# Designing a Minibinder for a Bro-N Domain-Containing Protein

The target is a Bro-N domain-containing protein from Bacteroidota.

Target sequence: MFIHYLTGRKLSTPKQSRVWFTAKQIATPALKKVIRQNRNKLEMEIAGILLTIADGKEVEEVKFCVGDVQDWLNKKGFRNHDTTAIRRILQNVWNLKPAANSNSYNQYKIGLDGTIYENTQKGRYFNMSMKAIEKINDS

Starting binder: SLKRKIRLILRIIHAMTRIIQAKMKIKMLKKDKDKKKKKERKKKIDKYQRMIKRAIKKIMELIIQLMQ

In silico complex, binder last:
Amino acid sequence: MFIHYLTGRKLSTPKQSRVWFTAKQIATPALKKVIRQNRNKLEMEIAGILLTIADGKEVEEVKFCVGDVQDWLNKKGFRNHDTTAIRRILQNVWNLKPAANSNSYNQYKIGLDGTIYENTQKGRYFNMSMKAIEKINDS
Amino acid sequence: SLKRKIRLILRIIHAMTRIIQAKMKIKMLKKDKDKKKKKERKKKIDKYQRMIKRAIKKIMELIIQLMQ
């Protein structure tokens, strides 16, 4: 939200070229910072949901696919995500590997009120231990 | 938006319910005097205490979001 405000407001002073170059130079580092903050926001949102599930179901591990993460984020009203960004966090930032084969796993769904439901689903799931979930949430 | 605020309030209520349930479980574990399971009970009490701390932190974050 803040980045859209800065970007939109910047267009109001086109005839002051020196000021324009200075504002552009300042805006580029600020834009990079906001992009990093949005990635951190998505990462921490996913980590928080996993912790909520693990706490709520009192389990020592959570299995999930990218589609499950999208459902959780959408149910919370967090819409700033896509499958590529989620996969990058899971595989490149958290260094998780999906299951080698498509297998059955305990899928979690979260209701609007926060109630956690369970379902049997098939897929190449990721698996996170409670220790790993806690470590990310505590950092 | 009103829809966003309702979601936040529902999540706060859910987190408060989880705290109450965890406190009740701790109370029951402290009443159990079975010496054979003392170490296991202590682990469970510690787990629920951590869950309570996390839920309180989550409630505070949700309240901040609600006021924005």

All structures and effects described here are computed predictions, and real binding may differ.

## 1. Arg18→Ala and Lys25→His

The template, meaning the best design so far, is initially the starting binder. On its first helix, Arg18 grazes target Thr52, Asp55, Gly56 and Ile116, while Lys25 forms a salt bridge with target Glu58. With Arg18→Ala and Lys25→His, predicted binding is greatly weakened relative to the template. The variant cannot be placed reliably on the target, perhaps because two positive charges are lost near acidic residues.

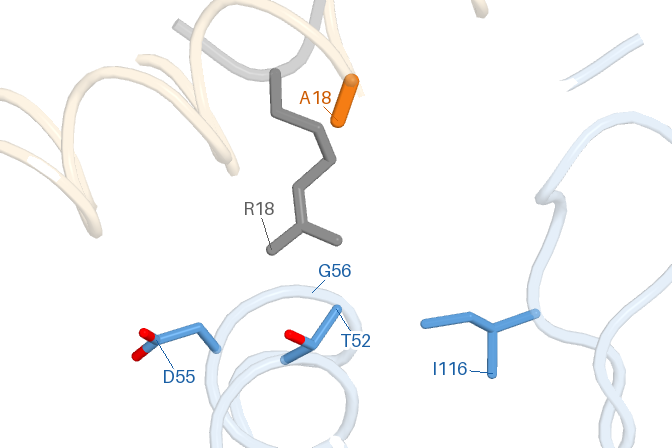
Arg18→Ala beside target Thr52, Asp55, Gly56 and Ile116, with the old side chain gray, the new one orange and target residues blue. Dashes in these pictures mark polar contacts in a single prediction; the discussion ignores those that don't recur across predictions.

## 2. Arg7→Ser and Tyr48→Phe

Binder Arg7 rests against target Leu112, and Tyr48, on the second helix, lies against target Glu58 and hydrogen-bonds to it. The Arg7→Ser, Tyr48→Phe variant is predicted to bind less strongly. Its position is uncertain. Serine may be too short to reach the leucine, and phenylalanine lacks the hydrogen-bonding hydroxyl.

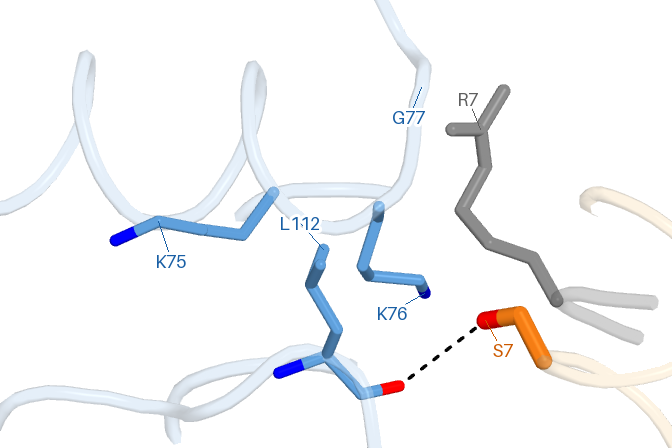
Arg7→Ser near target Lys76 and Leu112.

## 3. Arg11→Ile and Tyr48→Phe

Here Arg11→Ile replaces a binder residue touching target Lys76, while Tyr48→Phe again alters the partner of target Glu58. Predicted affinity falls, and no dependable binding arrangement emerges. The missing hydroxyl is a shared suspect in this variant and the previous one, but neither isolates it.

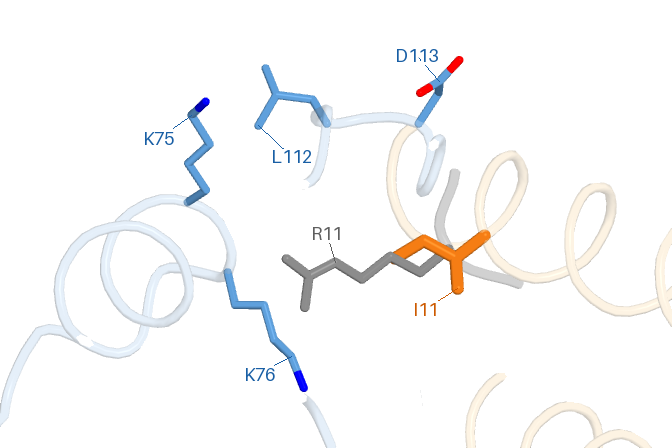
Arg11→Ile near target Lys76, Leu112 and Asp113.

## 4. Arg54→Val and Lys58→Met

Binder Arg54 contacts target Leu51 and forms salt bridges with target Asp55 and Glu134. Binder Lys58 sits near the like charge of target Lys76. With Arg54→Val and Lys58→Met, modelled binding is much weaker, and the placement is unreliable. Any relief of repulsion is probably outweighed by losing two salt bridges.

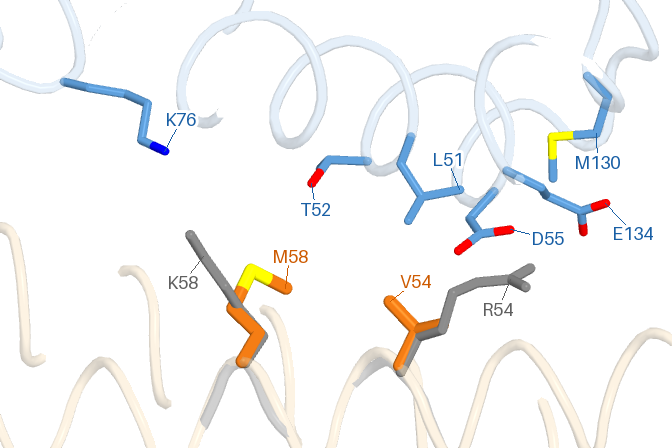
Arg54→Val and Lys58→Met, overlaid on the template's pose, near target Leu51, Asp55, Lys76 and Glu134.

## 5. Arg7→Ile and Arg54→Tyr

Binder Arg7 touches target Leu112, and Arg54 links target Asp55 and Glu134. The Arg7→Ile, Arg54→Tyr variant is expected to bind far less strongly. It finds no well-defined position. Isoleucine could suit a leucine neighbor, but neutral tyrosine cannot balance two carboxylates, a plausible source of the loss.

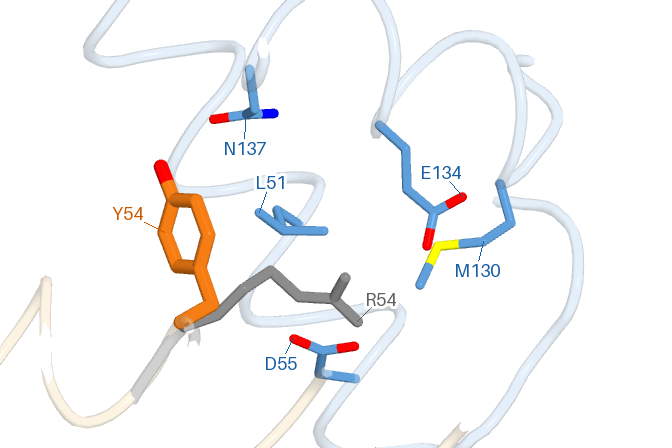
Arg54→Tyr, overlaid on the template's pose, near target Leu51, Asp55 and Glu134.

## 6. Arg7→Asn and Lys47→Met

The binder is modified through Arg7→Asn, beside target Leu112, and Lys47→Met, at a salt bridge with target Glu58. Its expected affinity drops, and its docking is uncertain. Asparagine offers less hydrocarbon surface and methionine has no charge, so either change could contribute.

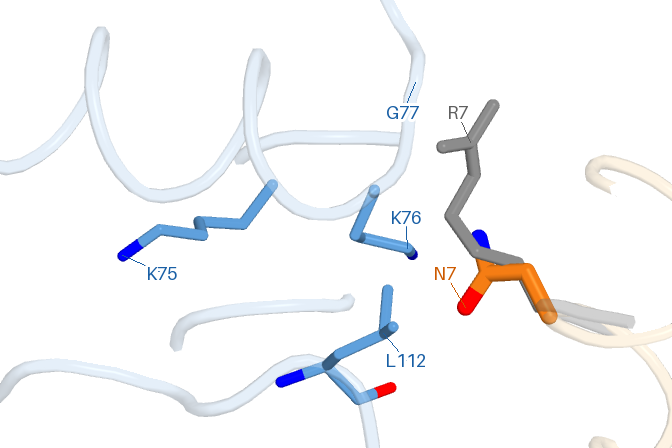
Arg7→Asn, overlaid on the template's pose, near target Lys76 and Leu112.

## 7. Arg18→Lys and Tyr48→Ile

Binder Arg18 lightly brushes the target around Asp55, and Tyr48 hydrogen-bonds to target Glu58. With Arg18→Lys and Tyr48→Ile, predicted binding is sharply weakened, leaving no trustworthy pose. Net charge is preserved, so the cause may be the loss of tyrosine's ring and hydroxyl, or of arginine's broad hydrogen-bonding tip.

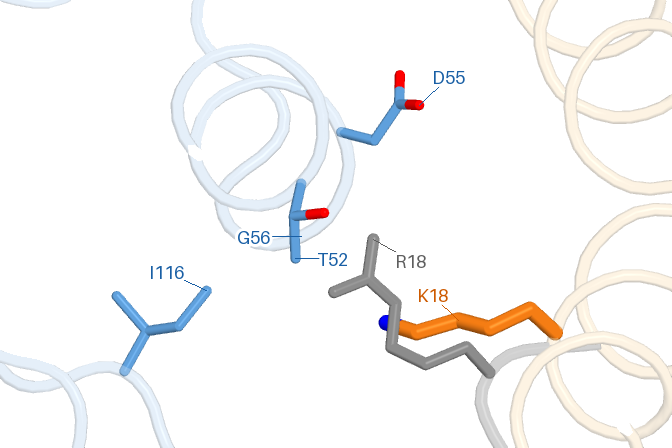
Arg18→Lys beside target Thr52, Asp55, Gly56 and Ile116.

## 8. Arg7→His and Arg50→Leu

Binder Arg7 leans on target Leu112, while Arg50 forms a salt bridge with target Glu134. The Arg7→His, Arg50→Leu variant is predicted to bind much less strongly. Its contacts cannot be assigned with confidence, but leucine cannot pair with glutamate, and histidine has less reach than arginine.

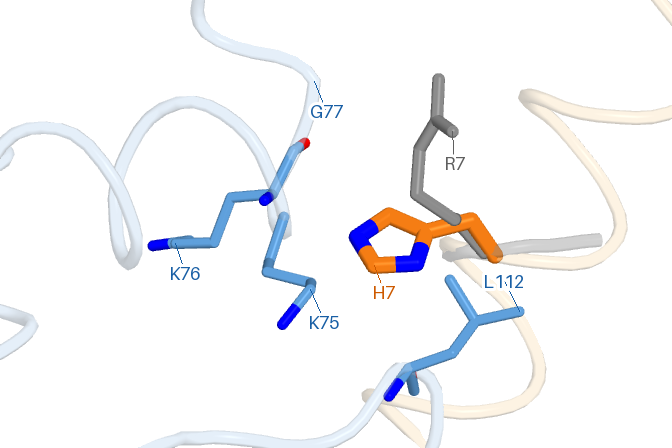
Arg7→His, overlaid on the template's pose, near target Lys76 and Leu112.

## 9. Arg18→Tyr and Arg50→His

Arg18→Tyr alters the binder's glancing contact around target Asp55, and Arg50→His alters its salt bridge with target Glu134. Computed affinity falls steeply, and the binder has no settled position. Both replacements are mostly uncharged rings, which may suit these acidic surroundings poorly.

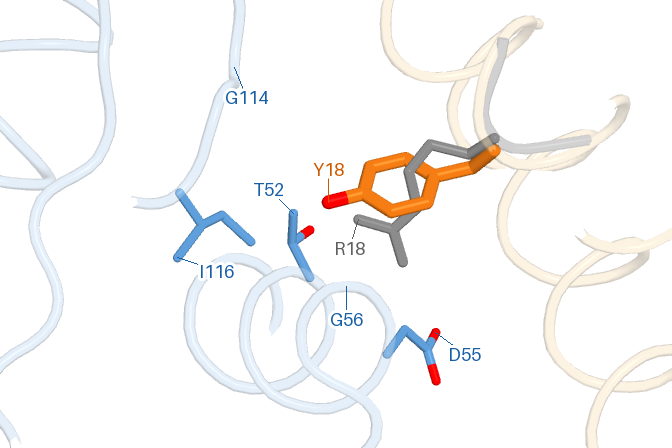
Arg18→Tyr, overlaid on the template's pose, near target Thr52, Asp55, Gly114 and Ile116.

## 10. Leu10→Phe and Arg50→Tyr

Binder Leu10 lies against Asp113 in a target loop, and Arg50 pairs with target Glu134. With Leu10→Phe and Arg50→Tyr, predicted binding is weakened relative to the template. The placement is again doubtful. Phenylalanine may fit the loop poorly, and tyrosine gives up the ionic pairing.

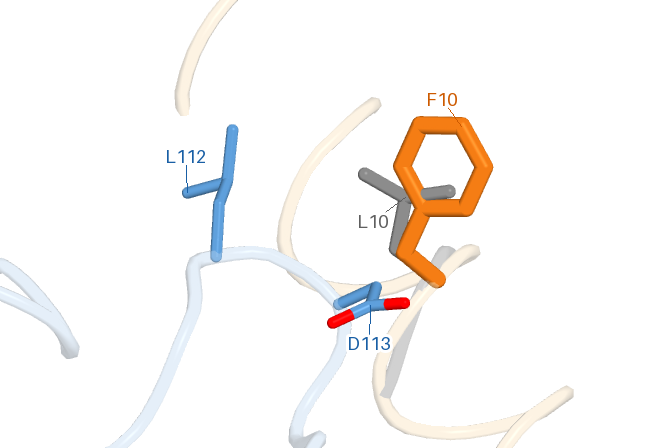
Leu10→Phe, overlaid on the template's pose, near target Leu112 and Asp113.

## 11. Arg50→Lys and Met51→Tyr

Binder Arg50 pairs with target Glu134, and neighboring Met51 sits against target Asp55. The Arg50→Lys, Met51→Tyr variant is expected to bind more weakly. No reliable complex is predicted, although the positive charge remains. Lysine may not reproduce arginine's geometry, or tyrosine may crowd the target helix.

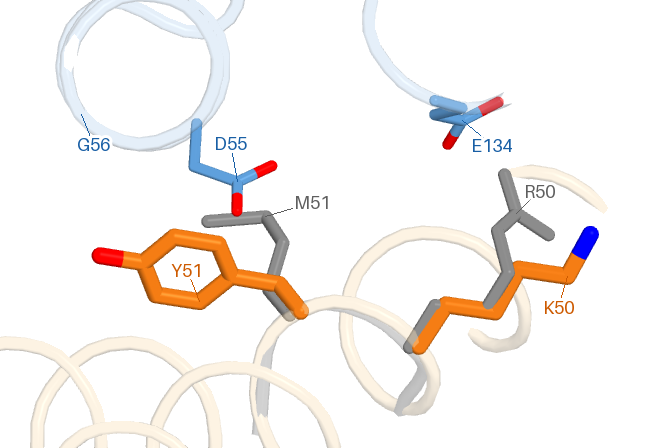
Arg50→Lys and Met51→Tyr, overlaid on the template's pose, near target Asp55, Gly56 and Glu134.

## 12. Lys47→Arg and Met51→Ile

The binder changes through Lys47→Arg, at a salt bridge with target Glu58, and Met51→Ile, against target Asp55. Its predicted affinity rises greatly, and this variant becomes the template.

Arg47 hydrogen-bonds to the backbone of target Ala54 and Val59, lies along target Glu58 and Met130, and forms a salt bridge with target Glu60. Ile51 keeps the Asp55 contact, and binder Arg11 now touches target Asp113. Arginine's flat guanidinium group can serve several acceptors at once, which plausibly anchors the binder where the target helix gives way to a loop. The less flexible isoleucine may also help, and their contributions cannot be separated.

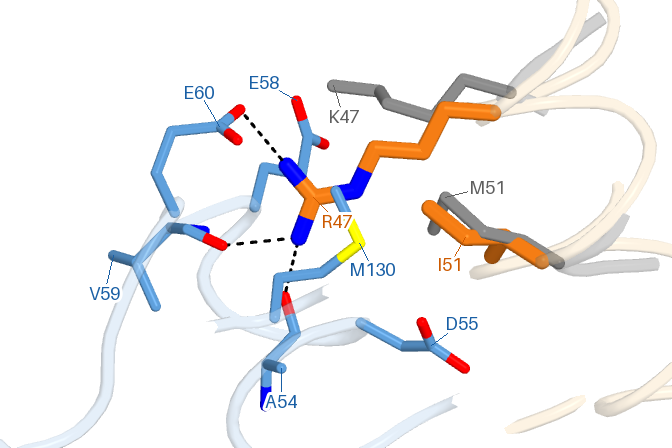
Lys47→Arg and Met51→Ile among target Ala54, Asp55, Glu58, Val59, Glu60 and Met130.

## 13. Leu10→Phe and Ile51→Phe

In the new template, Leu10 touches target Asp113 and Ile51 touches target Asp55. With Leu10→Phe and Ile51→Phe, modelled binding is greatly weakened.

The binder shifts. Phe51 still meets Asp55 and Arg50 settles against target Glu134, but Phe10 makes no consistent contact. Binder Arg7 and Arg11 lose touch with target Leu112 and Asp113, and binder Lys58 leaves target Lys76. One or both bulky rings may pry the first helix away from the target loop.

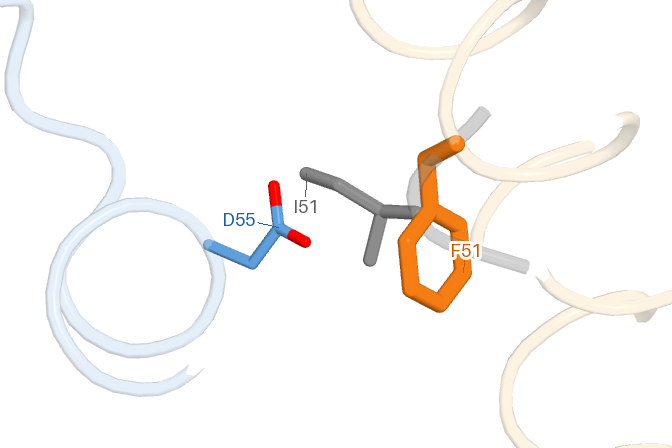
Ile51→Phe beside target Asp55.

## 14. Arg11→Gln and His14→Asn

Binder Arg11 rests on target Asp113, and His14 lies against Gly114 and Thr115 in the adjoining target strand. The Arg11→Gln, His14→Asn variant is predicted to bind more strongly, and it becomes the template, retaining Arg47 and Ile51.

Gln11 keeps the Asp113 contact and adds a hydrogen bond to the backbone of target Leu112. Asn14 only skims target Asp113, Gly114 and Thr115. Glutamine's amide seems well matched to the exposed backbone, though the smaller residue at binder position 14 may also contribute.

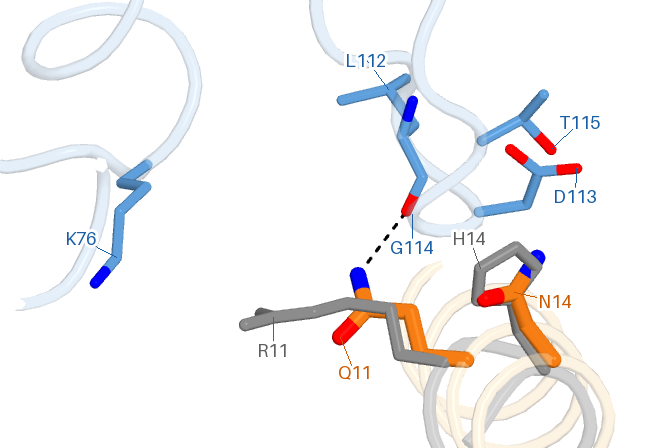
Arg11→Gln and His14→Asn near target Leu112, Asp113, Gly114 and Thr115.

## 15. Arg50→Tyr and Ile51→Leu

Arg50→Tyr replaces a binder residue paired with target Glu134, and Ile51→Leu reshapes the one against target Asp55. Expected affinity falls sharply, and the binder can no longer be positioned reliably. The missing salt bridge is a likely factor, although leucine's different branching could also matter.

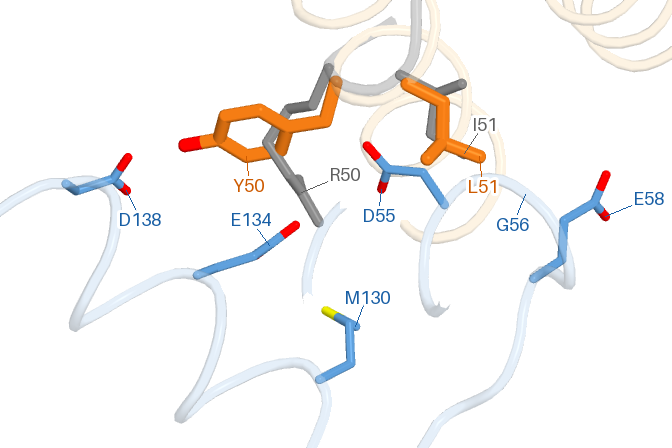
Arg50→Tyr and Ile51→Leu, overlaid on the template's pose, near target Asp55, Glu58 and Glu134.

## 16. Gln11→His and Ile51→Arg

Binder Gln11 hydrogen-bonds to the backbone of target Leu112 and touches Asp113, while Ile51 meets target Asp55. With Gln11→His and Ile51→Arg, predicted binding is far weaker, with no convincing pose. Histidine may miss the backbone bond. Arginine might seem to suit an aspartate, but could be too large here or be repelled by the binder's nearby arginines.

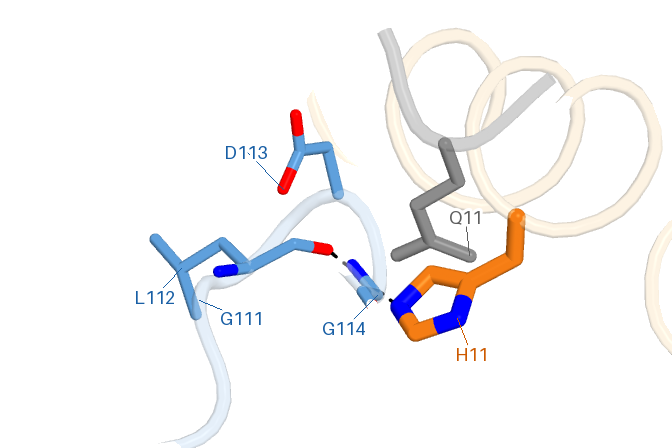
Gln11→His near target Leu112, Asp113 and Gly114.

## 17. Ile51→Thr and Arg54→Lys

Binder Ile51 contacts target Asp55, while Arg54 touches target Leu51 and bridges Asp55 and Glu134. The Ile51→Thr, Arg54→Lys variant is expected to bind much less strongly. Its placement is uncertain. Threonine offers less nonpolar surface, and lysine's single ammonium group may struggle to span two carboxylates.

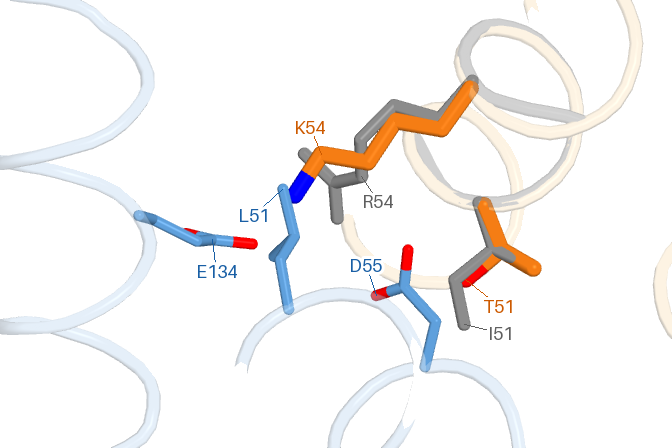
Ile51→Thr and Arg54→Lys, overlaid on the template's pose, near target Leu51, Asp55 and Glu134.

## What the predictions favor

The best design is variant 14, which carries Arg11→Gln, His14→Asn, Lys47→Arg and Met51→Ile. It has a confidently modelled interface and is predicted to bind far more strongly than the starting binder.

Final binder: SLKRKIRLILQIINAMTRIIQAKMKIKMLKKDKDKKKKKERKKKIDRYQRIIKRAIKKIMELIIQLMQ

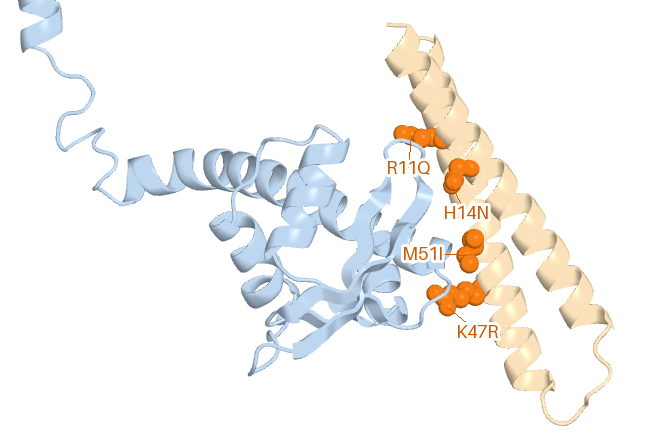
The final complex, with the target pale blue, the binder pale orange and side chains that differ from the start as orange spheres.

Every variant combines two changes, so preferences at single positions are inferences. On the binder's second helix, the predictions favor arginines facing the target's acidic residues: Arg47 for Glu60 and the nearby backbone, Arg50 for Glu134, and Arg54 for both Asp55 and Glu134. Among them, Tyr48 offers a hydroxyl to target Glu58, and the compact, nonpolar Ile51 sits against target Asp55.

On the first helix, Lys25 also pairs with target Glu58, while Arg7 and Leu10 rest on target Leu112 and Asp113. Hydrogen-bond donors suit the backbone here: Gln11 bonds to target Leu112, and in the final design Arg18 bonds to target Gly114. The small Asn14 is accommodated between them.

The predictions argue against replacing binder Arg7, Arg18 or Tyr48, and against exchanging Arg50 or Arg54 even for lysine. They also discourage aromatic rings at binder positions 10 and 51, and leucine, threonine or arginine in place of Ile51.